# Nanobody designs against a YgiT-type zinc finger protein

Target, a YgiT-type zinc finger protein (possibly one domain of it): MQRKRKNMMDTCIWCKNSKLRDGETDIEVNIAGEVVIFPGIKCKICPECGEKYYDADSEQQKHIDEITHRLHTHYKSLHLRRKLSRSGDSLLLRIPRDVEREYGLNENIEVEISAYDKKKIIIEVV

Starting nanobody (both chains are numbered sequentially): QVQLQESGGGLVQPGGSLRLSCAASGTFSVFSILGWYRQAPGKERELVASIDILFPPKYAESVEGRFTISRDNVKNTLYLQMNSLKPEDTAMYYCRDDYYDSWGQGTQVTVSS

Predicted starting complex, target first:
């Protein structure tokens, strides 16, 4: 599979004569100060040094690149510090209007709320 | 896709230092393996340094301890700090983004007395 297109390489850039093998890996990256984990990412792996290669033209990579770009832009644009407010026995967090519009949120939307490591609360539209 | 442009080459005496820069037209992918290659006249282009997100920087044996690769993700720029330069380091230096298969046009480094 020796071709001029570099995305179809079958050898490691450092380990001479080392053919890359199909594999999967979990990828932990920092995107604009947030740690994001992409599980089960298909890649090519050098069996000698462990270097991993990804096909930028694949649908997997196109989706991941879009996600990381949106998170990077969104995090920088909407990095706000707010105090929670209280209404009766309940705490409130107000969703900014720009986020409401971008995600098409309204009172009919259902969300799933998840809490990790006692520092992060994630709200996902269902 | 990113477009790459090198700068910082020039003429320097043996033992001197230079810092090469590679400016990108956009944000580097977190999956990119970024590298510096060099090509001396009559020789094949060779990989001299690489950097990515998962592994420590790697260097060719001939430059280990003298060259340092680094990146600035805010400026979208790749650097090569070259210290203790030798005549053997004379070459055209190119940056590359492996993920997008993008190359710069090169910057000349000449080490001579």
């Amino acid at each position: 599979m020796q071709r001029k297109r570099k995305n179809m390489m079958d050898t490691c850039i450092w380990c001479k004569n080392s053919k890359l093998r199909d594999g999967e890996t979990d990828i932990e990256v920092n995107i604009a100060g947030e740690v994001v984990i992409f599980p089960g990412i298909k890649c090519k792996i050098c069996p000698e040094c462990g270097e991993k290669y990804y096909d930028a033209d694949s649908e997997q990579q196109k989706h991941i690149d879009e996600i990381t770009h949106r998170l990077h832009t969104h995090y920088k644009s909407l990095h706000l510090r707010r105090k929670l407010s209280r209404s009766g026995d309940s705490l409130l967090l107000r969703i900014p209007r720009d986020v409401e519009r971008e995600y098409g949120l309204n009172e009919n939307i259902e969300v799933e709320i998840s809490a990790y490591d006692k520092k992060k609360i994630i709200i996902e539209v269902v | 896709q990113v477009q790459l442009q090198e700068s910082g080459g020039g003429l320097v005496q043996p033992g001197g230092s230079l810092r090469l820069s590679c400016a990108a037209s956009g944000t580097f992918s977190v999956f990119s393996i970024l590298g510096w290659y060099r090509q001396a006249p009559g020789k094949e282009r060779e990989l001299v340094a690489s950097i990515d997100i998962l592994f420590p920087p790697k260097y060719a044996e001939s430059v280990e301890g003298r060259f340092t690769i680094s990146r600035d993700n805010v400026k979208n720029t790749l650097y090569l700090q070259m210290n203790s330069l030798k005549p053997e380091d004379t070459a055209m230096y190119y940056c590359r983004d492996d993920y997008y298969d993008s190359w710069g046009q090169g910057t000349q480094v000449t080490v001579s007395s």

All structures here are modeled, and the effects on binding are estimates that no experiment has tested.

Mutant 1. Asp52Trp + Ile53Leu + Leu54Pro changes three consecutive CDR2 residues. Binder Asp52 sits near the target's like-charged Glu51, Ile53 grazes target Val29, and Leu54 lightly touches target Ile27, Lys52 and Tyr54. The result is a large predicted loss, and the starting sequence remains the working design. The model cannot place the mutant reliably. A bulky tryptophan and a backbone-restricting proline could each distort this short loop.

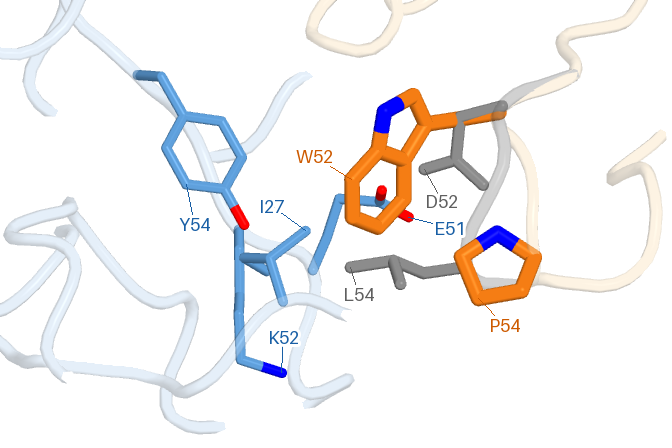
Leu54Pro and Asp52Trp laid onto the starting pose near target Ile27, Glu51, Lys52 and Tyr54, with old side chains gray, new ones orange and target residues blue. Only one of the repeated predictions is pictured each time, with dashes for its possible hydrogen bonds; a bond that most other predictions lack is treated as absent in the text.

Mutant 2. Tyr59Leu + Tyr100Asn + Asp101Leu edits CDR2 and CDR3. Binder Tyr100 rests against target Ala56, while Tyr59 and Asp101 only brush target Trp14 and Lys4, respectively. By the model, this mutant is less likely to bind, and it is dropped. Its position on the target is uncertain. Losing the aromatic cover over Ala56 may contribute, though the edits cannot be separated.

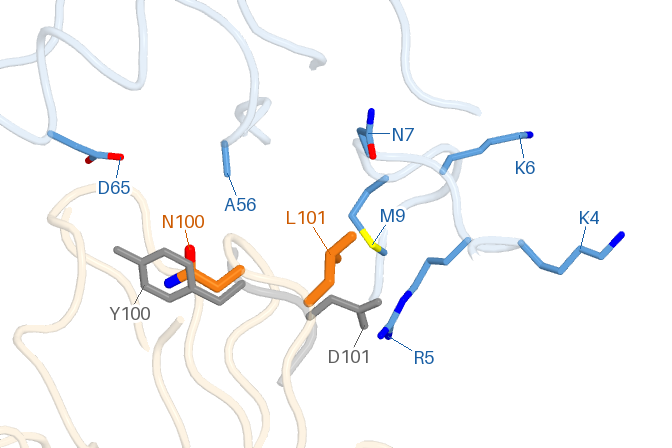
Asp101Leu and Tyr100Asn, with target Lys4, Arg5, Ala56 and Asp65 among the residues drawn.

Mutant 3. Phe31Val + Leu54Pro + Arg96Met alters all three CDRs. Binder Phe31 lies against target Ile27, Tyr54 and Ile64, a hydrophobic patch where strands meet a helix. Binder Leu54 skirts that patch, and Arg96 grazes target Ile13. Predicted binding falls sharply, so the working design stands. No dependable complex emerges. Valine is probably too short to fill the ring's place, but Leu54Pro, shared with mutant 1, is also a suspect.

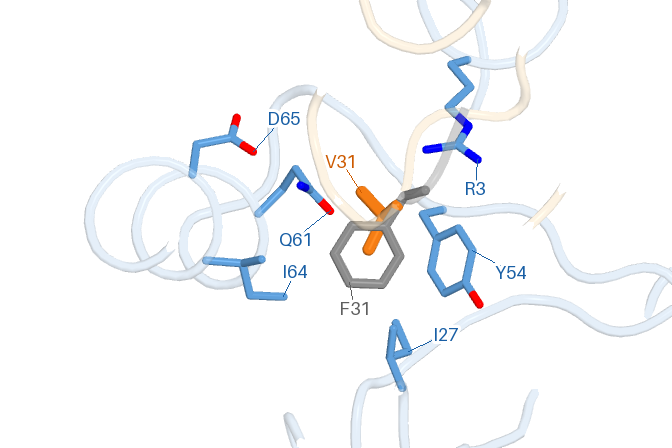
Phe31Val beside target Ile27, Tyr54, Gln61, Ile64 and Asp65.

Mutant 4. Asp52Ser + Ile53Glu moves CDR2's acidic side chain along by one position. Binder Asp52 is close to target Glu51, and Ile53 has only a glancing contact with target Val29. The pair gives a predicted gain and becomes the working design. Ser52 makes no lasting contact, and Glu53 just reaches target Val29 and His72. With so little added, relief of the repulsion from Glu51 is the likeliest explanation, although neither edit is tried alone.

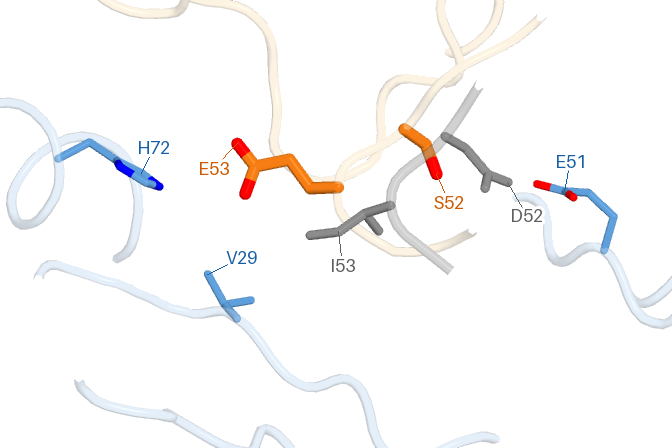
Ile53Glu and Asp52Ser with target Val29, Glu51 and His72.

Mutant 5. Glu53Leu + Asp98Trp + Tyr99Glu combines a CDR2 edit with two in CDR3. Binder Glu53 grazes target Val29 and His72, and Asp98 grazes target Tyr53. Binder Tyr99 lies across target Tyr54, Ala56, Gln61 and Asp65, hydrogen-bonding to the last. The model predicts a loss, and the edits are discarded. The nanobody settles differently: Trp98 meets target Met9 and Ile13, Glu99 keeps Ala56 and forms a salt bridge with target Arg5, and Leu53 has no stable partner. Binder Val30 gains a backbone hydrogen bond to Asp65, while Ile33 leaves target Glu51. The new contacts apparently do not repay the loss of the tyrosine's broad footprint.

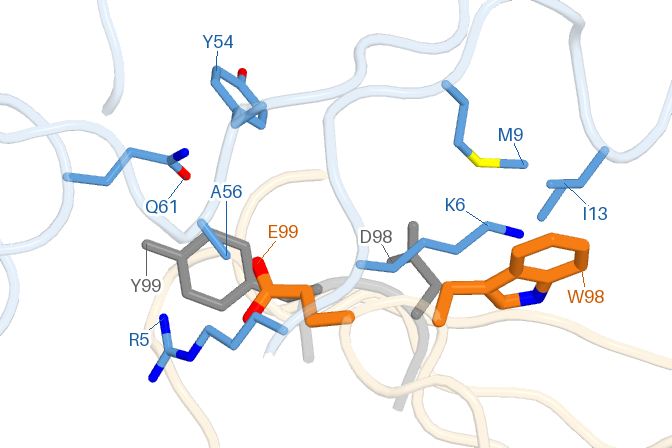
Tyr99Glu and Asp98Trp among target Arg5, Met9, Ile13, Tyr54, Ala56 and Gln61.

Mutant 6. Phe31Ser + Tyr99Trp edits two aromatic residues that share target Tyr54 and Gln61. Binder Phe31 also covers target Ile27 and Ile64, and Tyr99 reaches target Ala56 and Asp65. This mutant is less likely to bind, by the model, and is set aside. In an altered binding position, Ser31 hydrogen-bonds to the backbone of Tyr54 and Ala56, and Trp99 lies against target Arg5 and Ala56. Binder Phe55 moves to target Thr25 and Ile27, both it and Ile33 leave target Glu51, and Ser29 loses its hydrogen bond to Asp65. Backbone hydrogen bonds seem a poor substitute for filling the hydrophobic patch, and tryptophan does not reproduce the tyrosine's contacts here.

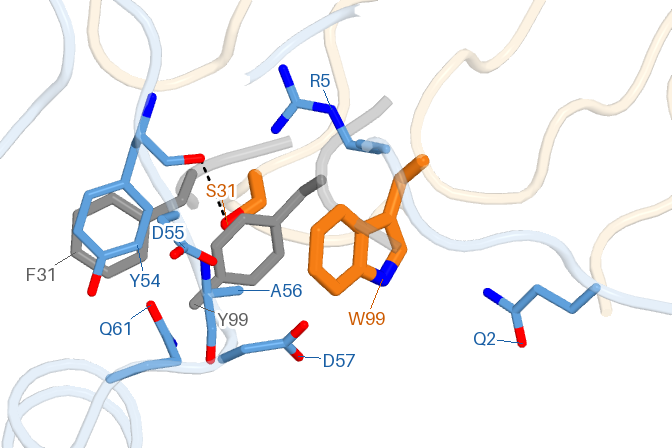
Tyr99Trp and Phe31Ser near target Arg5, Tyr54, Ala56 and Gln61.

Mutant 7. Val30Thr + Ser50Val adds a hydroxyl in CDR1 and removes one in CDR2. Binder Val30 contacts target Val29 and Thr68, while Ser50 sits against target Trp14 and hydrogen-bonds to it. A predicted loss follows, leaving the working design as it is. Thr30 keeps Val29 and adds hydrogen bonds to target Asp65 and Thr68. Val50 still touches Trp14 but cannot hydrogen-bond through its side chain. Binder Ala60 loses Trp14, Ile33 loses target Glu51, and Tyr99 loses its bond to Asp65. The cost may come from a poorer fit around Trp14, or from Thr30 competing for Asp65.

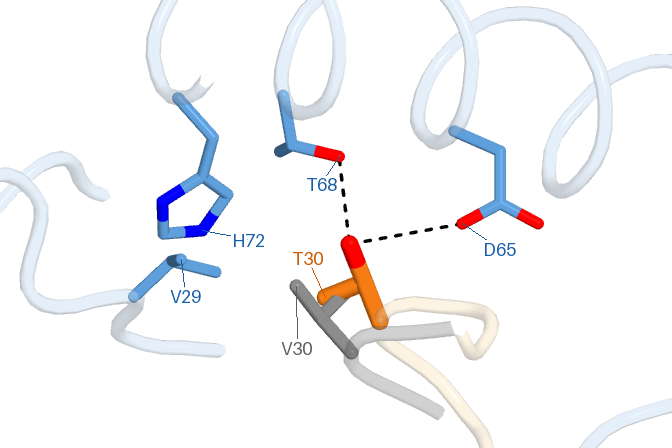
Val30Thr with target Val29, Asp65, Thr68 and His72.

Mutant 8. Ser29Met + Lys58Val changes CDR1 and CDR2. Binder Ser29 hydrogen-bonds to Asp65 on the target's helix, and Lys58 lies along Trp14 in a target loop. The model makes binding much less likely, and neither edit is kept. It finds no convincing arrangement of the two proteins. Methionine lacks serine's hydroxyl, and valine has neither lysine's reach along the tryptophan ring nor its charge, so either edit could be responsible.

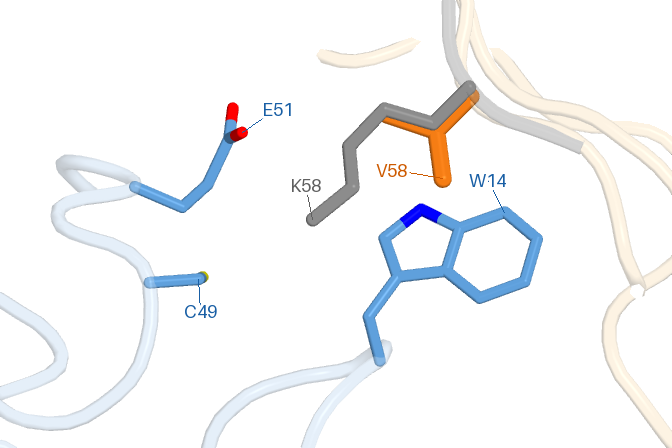
Lys58Val laid onto the working design's pose beside target Trp14, Cys49 and Glu51.

Mutant 9. Thr27Ile + Phe31Ile + Asp101Glu edits CDR1 twice and CDR3 once. Binder Thr27 brushes target His69, Phe31 contacts target Ile27, Tyr54, Gln61 and Ile64, and Asp101 has no regular partner. The predicted loss is large, and the mutant is dropped. Its placement is too uncertain to read contacts from. Together with the valine and serine mutants, it suggests that position 31 needs a broad, flat ring and that hydrophobicity alone is insufficient.

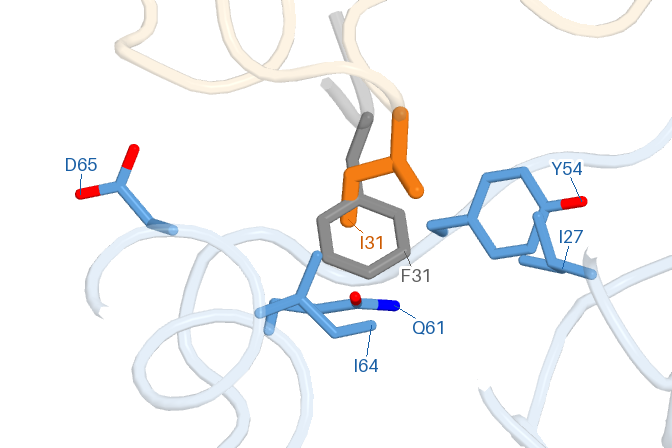
Phe31Ile facing target Ile27, Tyr54, Gln61, Ile64 and Asp65.

Mutant 10. Ser29Gly + Glu53Gln + Asp101Pro touches each CDR. Binder Ser29 bonds to target Asp65, Glu53 grazes target Val29 and His72, and Asp101 holds no consistent contact. By the model, the mutant is far less likely to bind, so the working design carries on. No reliable complex is predicted. As in mutant 8, the hydroxyl at position 29 is gone, and glycine and proline may also change the shapes of their loops.

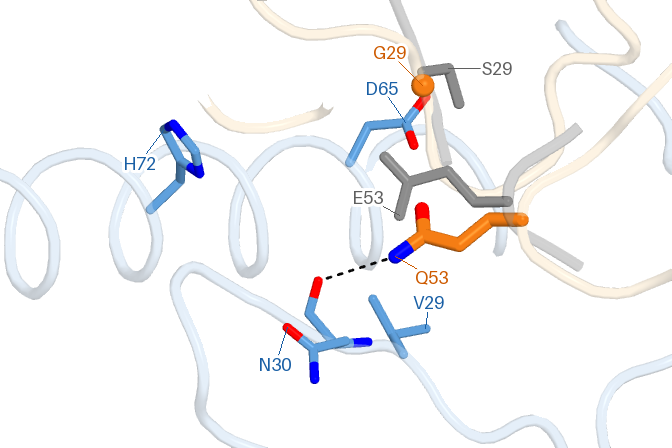
Glu53Gln and Ser29Gly with target Val29, Asn30, Asp65 and His72.

Mutant 11. Leu54Val + Tyr99Arg shortens a CDR2 side chain and puts a positive charge in CDR3. Binder Leu54 now rests on target Ile27 and Tyr54, and Tyr99 spans target Tyr54, Ala56, Gln61 and Asp65. The edits bring a predicted loss and are not adopted. Val54 reaches only Ile27. Arg99 forms a salt bridge with Asp65, touches Ala56 and hydrogen-bonds to its backbone, but also approaches the target's positive Arg5. Binder Val30 adds a backbone bond to Asp65. Both edited residues give up target Tyr54, which, along with the repulsion, plausibly outweighs the new bonds.

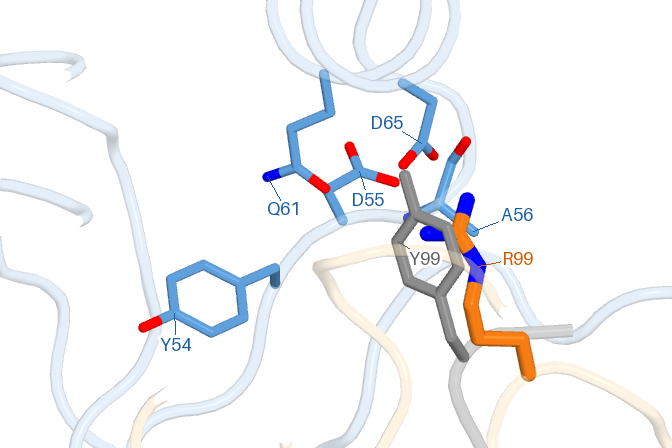
Tyr99Arg near target Tyr54, Ala56, Gln61 and Asp65.

Mutant 12. Phe31Arg + Lys58Val + Tyr99Leu changes a contact residue in each CDR. Binder Phe31 covers the patch around target Ile27, Tyr54 and Ile64, Lys58 flanks target Trp14, and Tyr99 contacts Tyr54 and bonds to target Asp65. A steep predicted loss rules the mutant out. The model cannot settle on a binding position. Arginine brings charge to a hydrophobic patch and leucine lacks tyrosine's hydroxyl, while Lys58Val recurs from mutant 8, so all three may contribute.

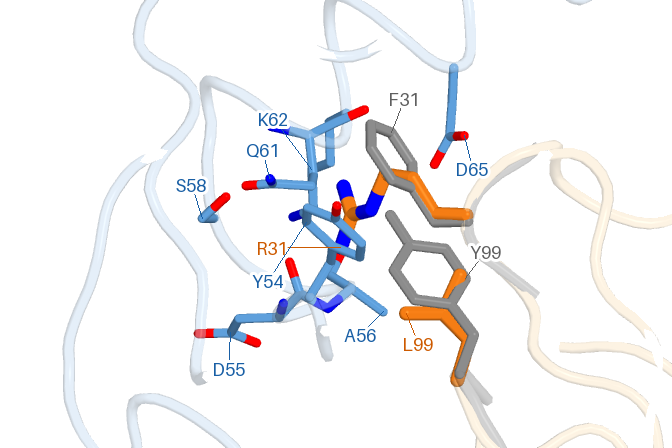
Phe31Arg and Tyr99Leu laid onto the working design's pose near target Tyr54, Ala56, Gln61 and Asp65.

Mutant 13. Ile33Phe + Tyr59Ala enlarges a CDR1 residue and trims one in CDR2. Binder Ile33 sits against target Glu51 and Tyr53, and Tyr59 only skims target Trp14. Predicted binding is essentially unchanged, and the working design is retained. Phe33 keeps both partners and adds target Ile13 and Trp14, Ala59 still skims Trp14, and binder Phe31 picks up target Ile41. Both edits appear tolerated, though opposing effects could be canceling.

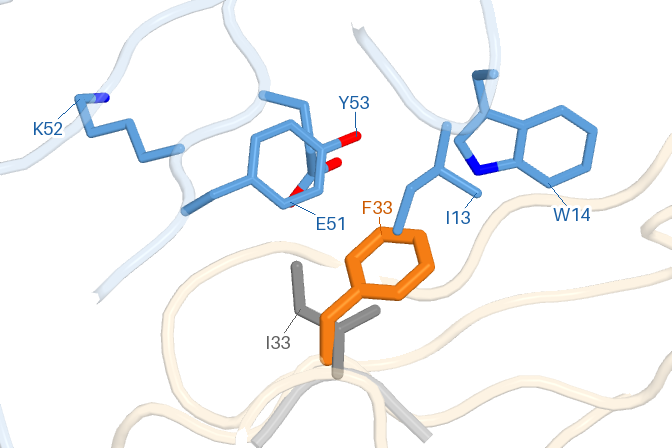
Ile33Phe among target Ile13, Trp14, Glu51, Lys52 and Tyr53.

Mutant 14. Lys58Ile + Asp101Leu makes two charged residues hydrophobic. Binder Lys58 in CDR2 lies against target Trp14, whereas Asp101 in CDR3 has no persistent contact. Binding becomes much less likely in the model, and the pair is discarded. There is no trustworthy structure to inspect. Isoleucine, like valine, is branched and uncharged, and may fit poorly beside Trp14 and the nearby target Glu51. Every mutant that edits Asp101 also shows a predicted loss, which its contacts do not explain.

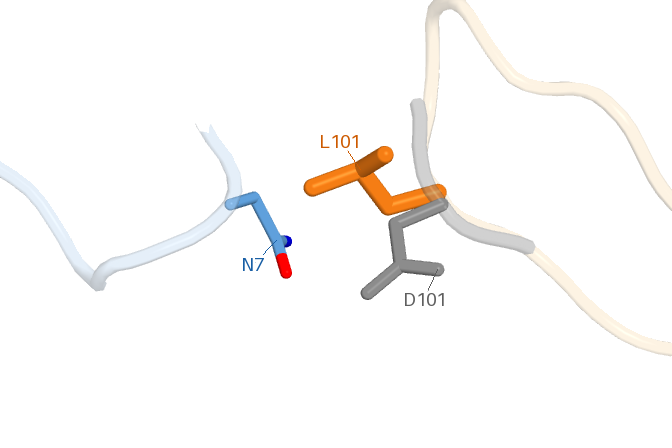
Asp101Leu laid onto the working design's pose, with target Asn7.

Mutant 15. Glu53Leu + Phe55Glu relocates a negative charge within CDR2. Binder Glu53 lightly touches target Val29 and His72, and Phe55 leans on target Glu51. The model sees about the same likelihood of binding, so the edits are not carried forward. Leu53 makes no regular contact, and Glu55 forms a salt bridge with target Lys52. The ring at position 55 seems dispensable. The result also suggests that the loss in mutant 5 comes from its CDR3 edits.

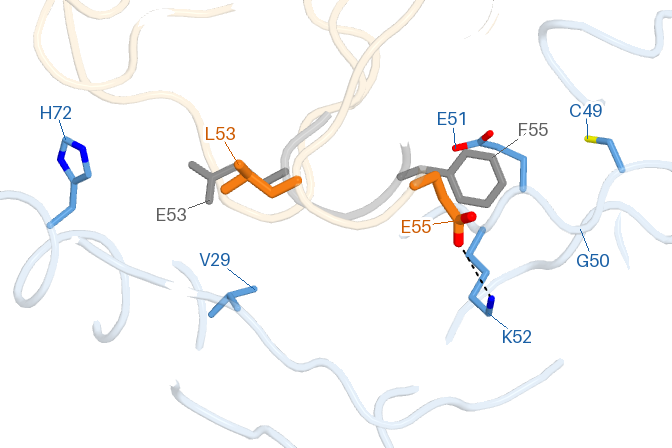
Phe55Glu and Glu53Leu with target Val29, Glu51, Lys52 and His72.

Mutant 16. Thr27Ile + Phe55Ser + Asp98Asn makes one edit in each CDR. Binder Thr27 brushes target His69, Phe55 rests on target Glu51, and Asp98 grazes target Tyr53. This mutant is more likely to bind, by the model, and becomes the working design. Binder Ile27 sits more fully against His69, Ser55 hydrogen-bonds to Glu51, and Asn98 lightly touches target Met9, Ile13 and Tyr53. Binder Phe31 also reaches target Ile41. A hydroxyl plausibly suits the acidic Glu51, and isoleucine offers the histidine more nonpolar surface, but no single edit can be credited. Thr27Ile now looks an unlikely cause of the loss in mutant 9.

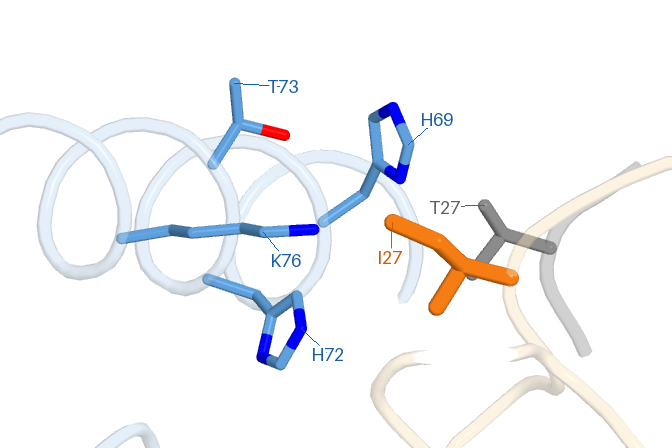
Thr27Ile beside target His69, His72, Thr73 and Lys76.

The best design overall is mutant 16, which carries Thr27Ile + Asp52Ser + Ile53Glu + Phe55Ser + Asp98Asn. It shows a large predicted gain over the start, with a moderately confident modeled interface.

Final nanobody: QVQLQESGGGLVQPGGSLRLSCAASGIFSVFSILGWYRQAPGKERELVASISELSPPKYAESVEGRFTISRDNVKNTLYLQMNSLKPEDTAMYYCRDNYYDSWGQGTQVTVSS

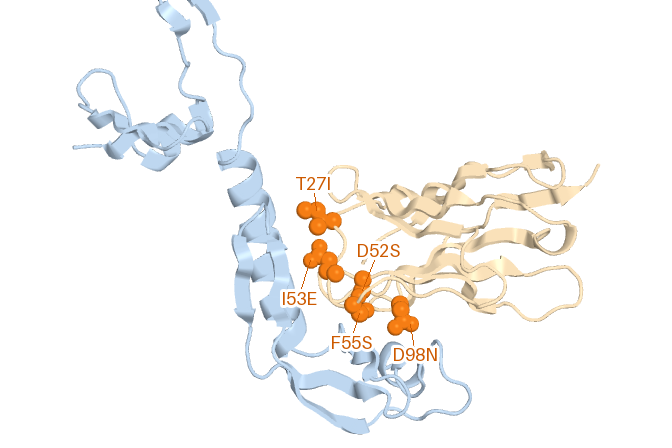
The final complex, with the target pale blue, the binder pale orange and side chains that differ from the start as orange spheres.

The predictions favor a binder that covers the target's Ile27, Tyr54 and Ile64 patch with phenylalanine at position 31, supported by leucine at 54. They favor tyrosine at binder position 99, spanning target Tyr54, Ala56 and Gln61, and hydroxyls at 29 and 99 for hydrogen bonds to target Asp65. Along the same target helix, nonpolar binder residues Val30 and Ile27 meet Thr68 and His69, while binder Tyr100 helps cover Ala56.

Around target Trp14, the favored arrangement is binder Leu47, Ser50, Lys58 and Ala60, with the serine supplying a hydrogen bond. Target Glu51 appears to suit a neutral, small residue at binder position 52, a hydrogen-bond donor at 55 and lysine at 58, which forms a salt bridge with it in the final model. Binder positions 33, 53, 55 and 59 seem to allow some variety.

The predictions disfavor replacing binder Ser29, Phe31, Lys58 or Tyr99, putting proline at 54, or placing like charges beside target Glu51 or Arg5. Asp101 is also safer left alone. Since every mutant combines edits, these preferences are inferences, but new hydrogen bonds and salt bridges repeatedly fail to make up for disturbing the central aromatic contacts.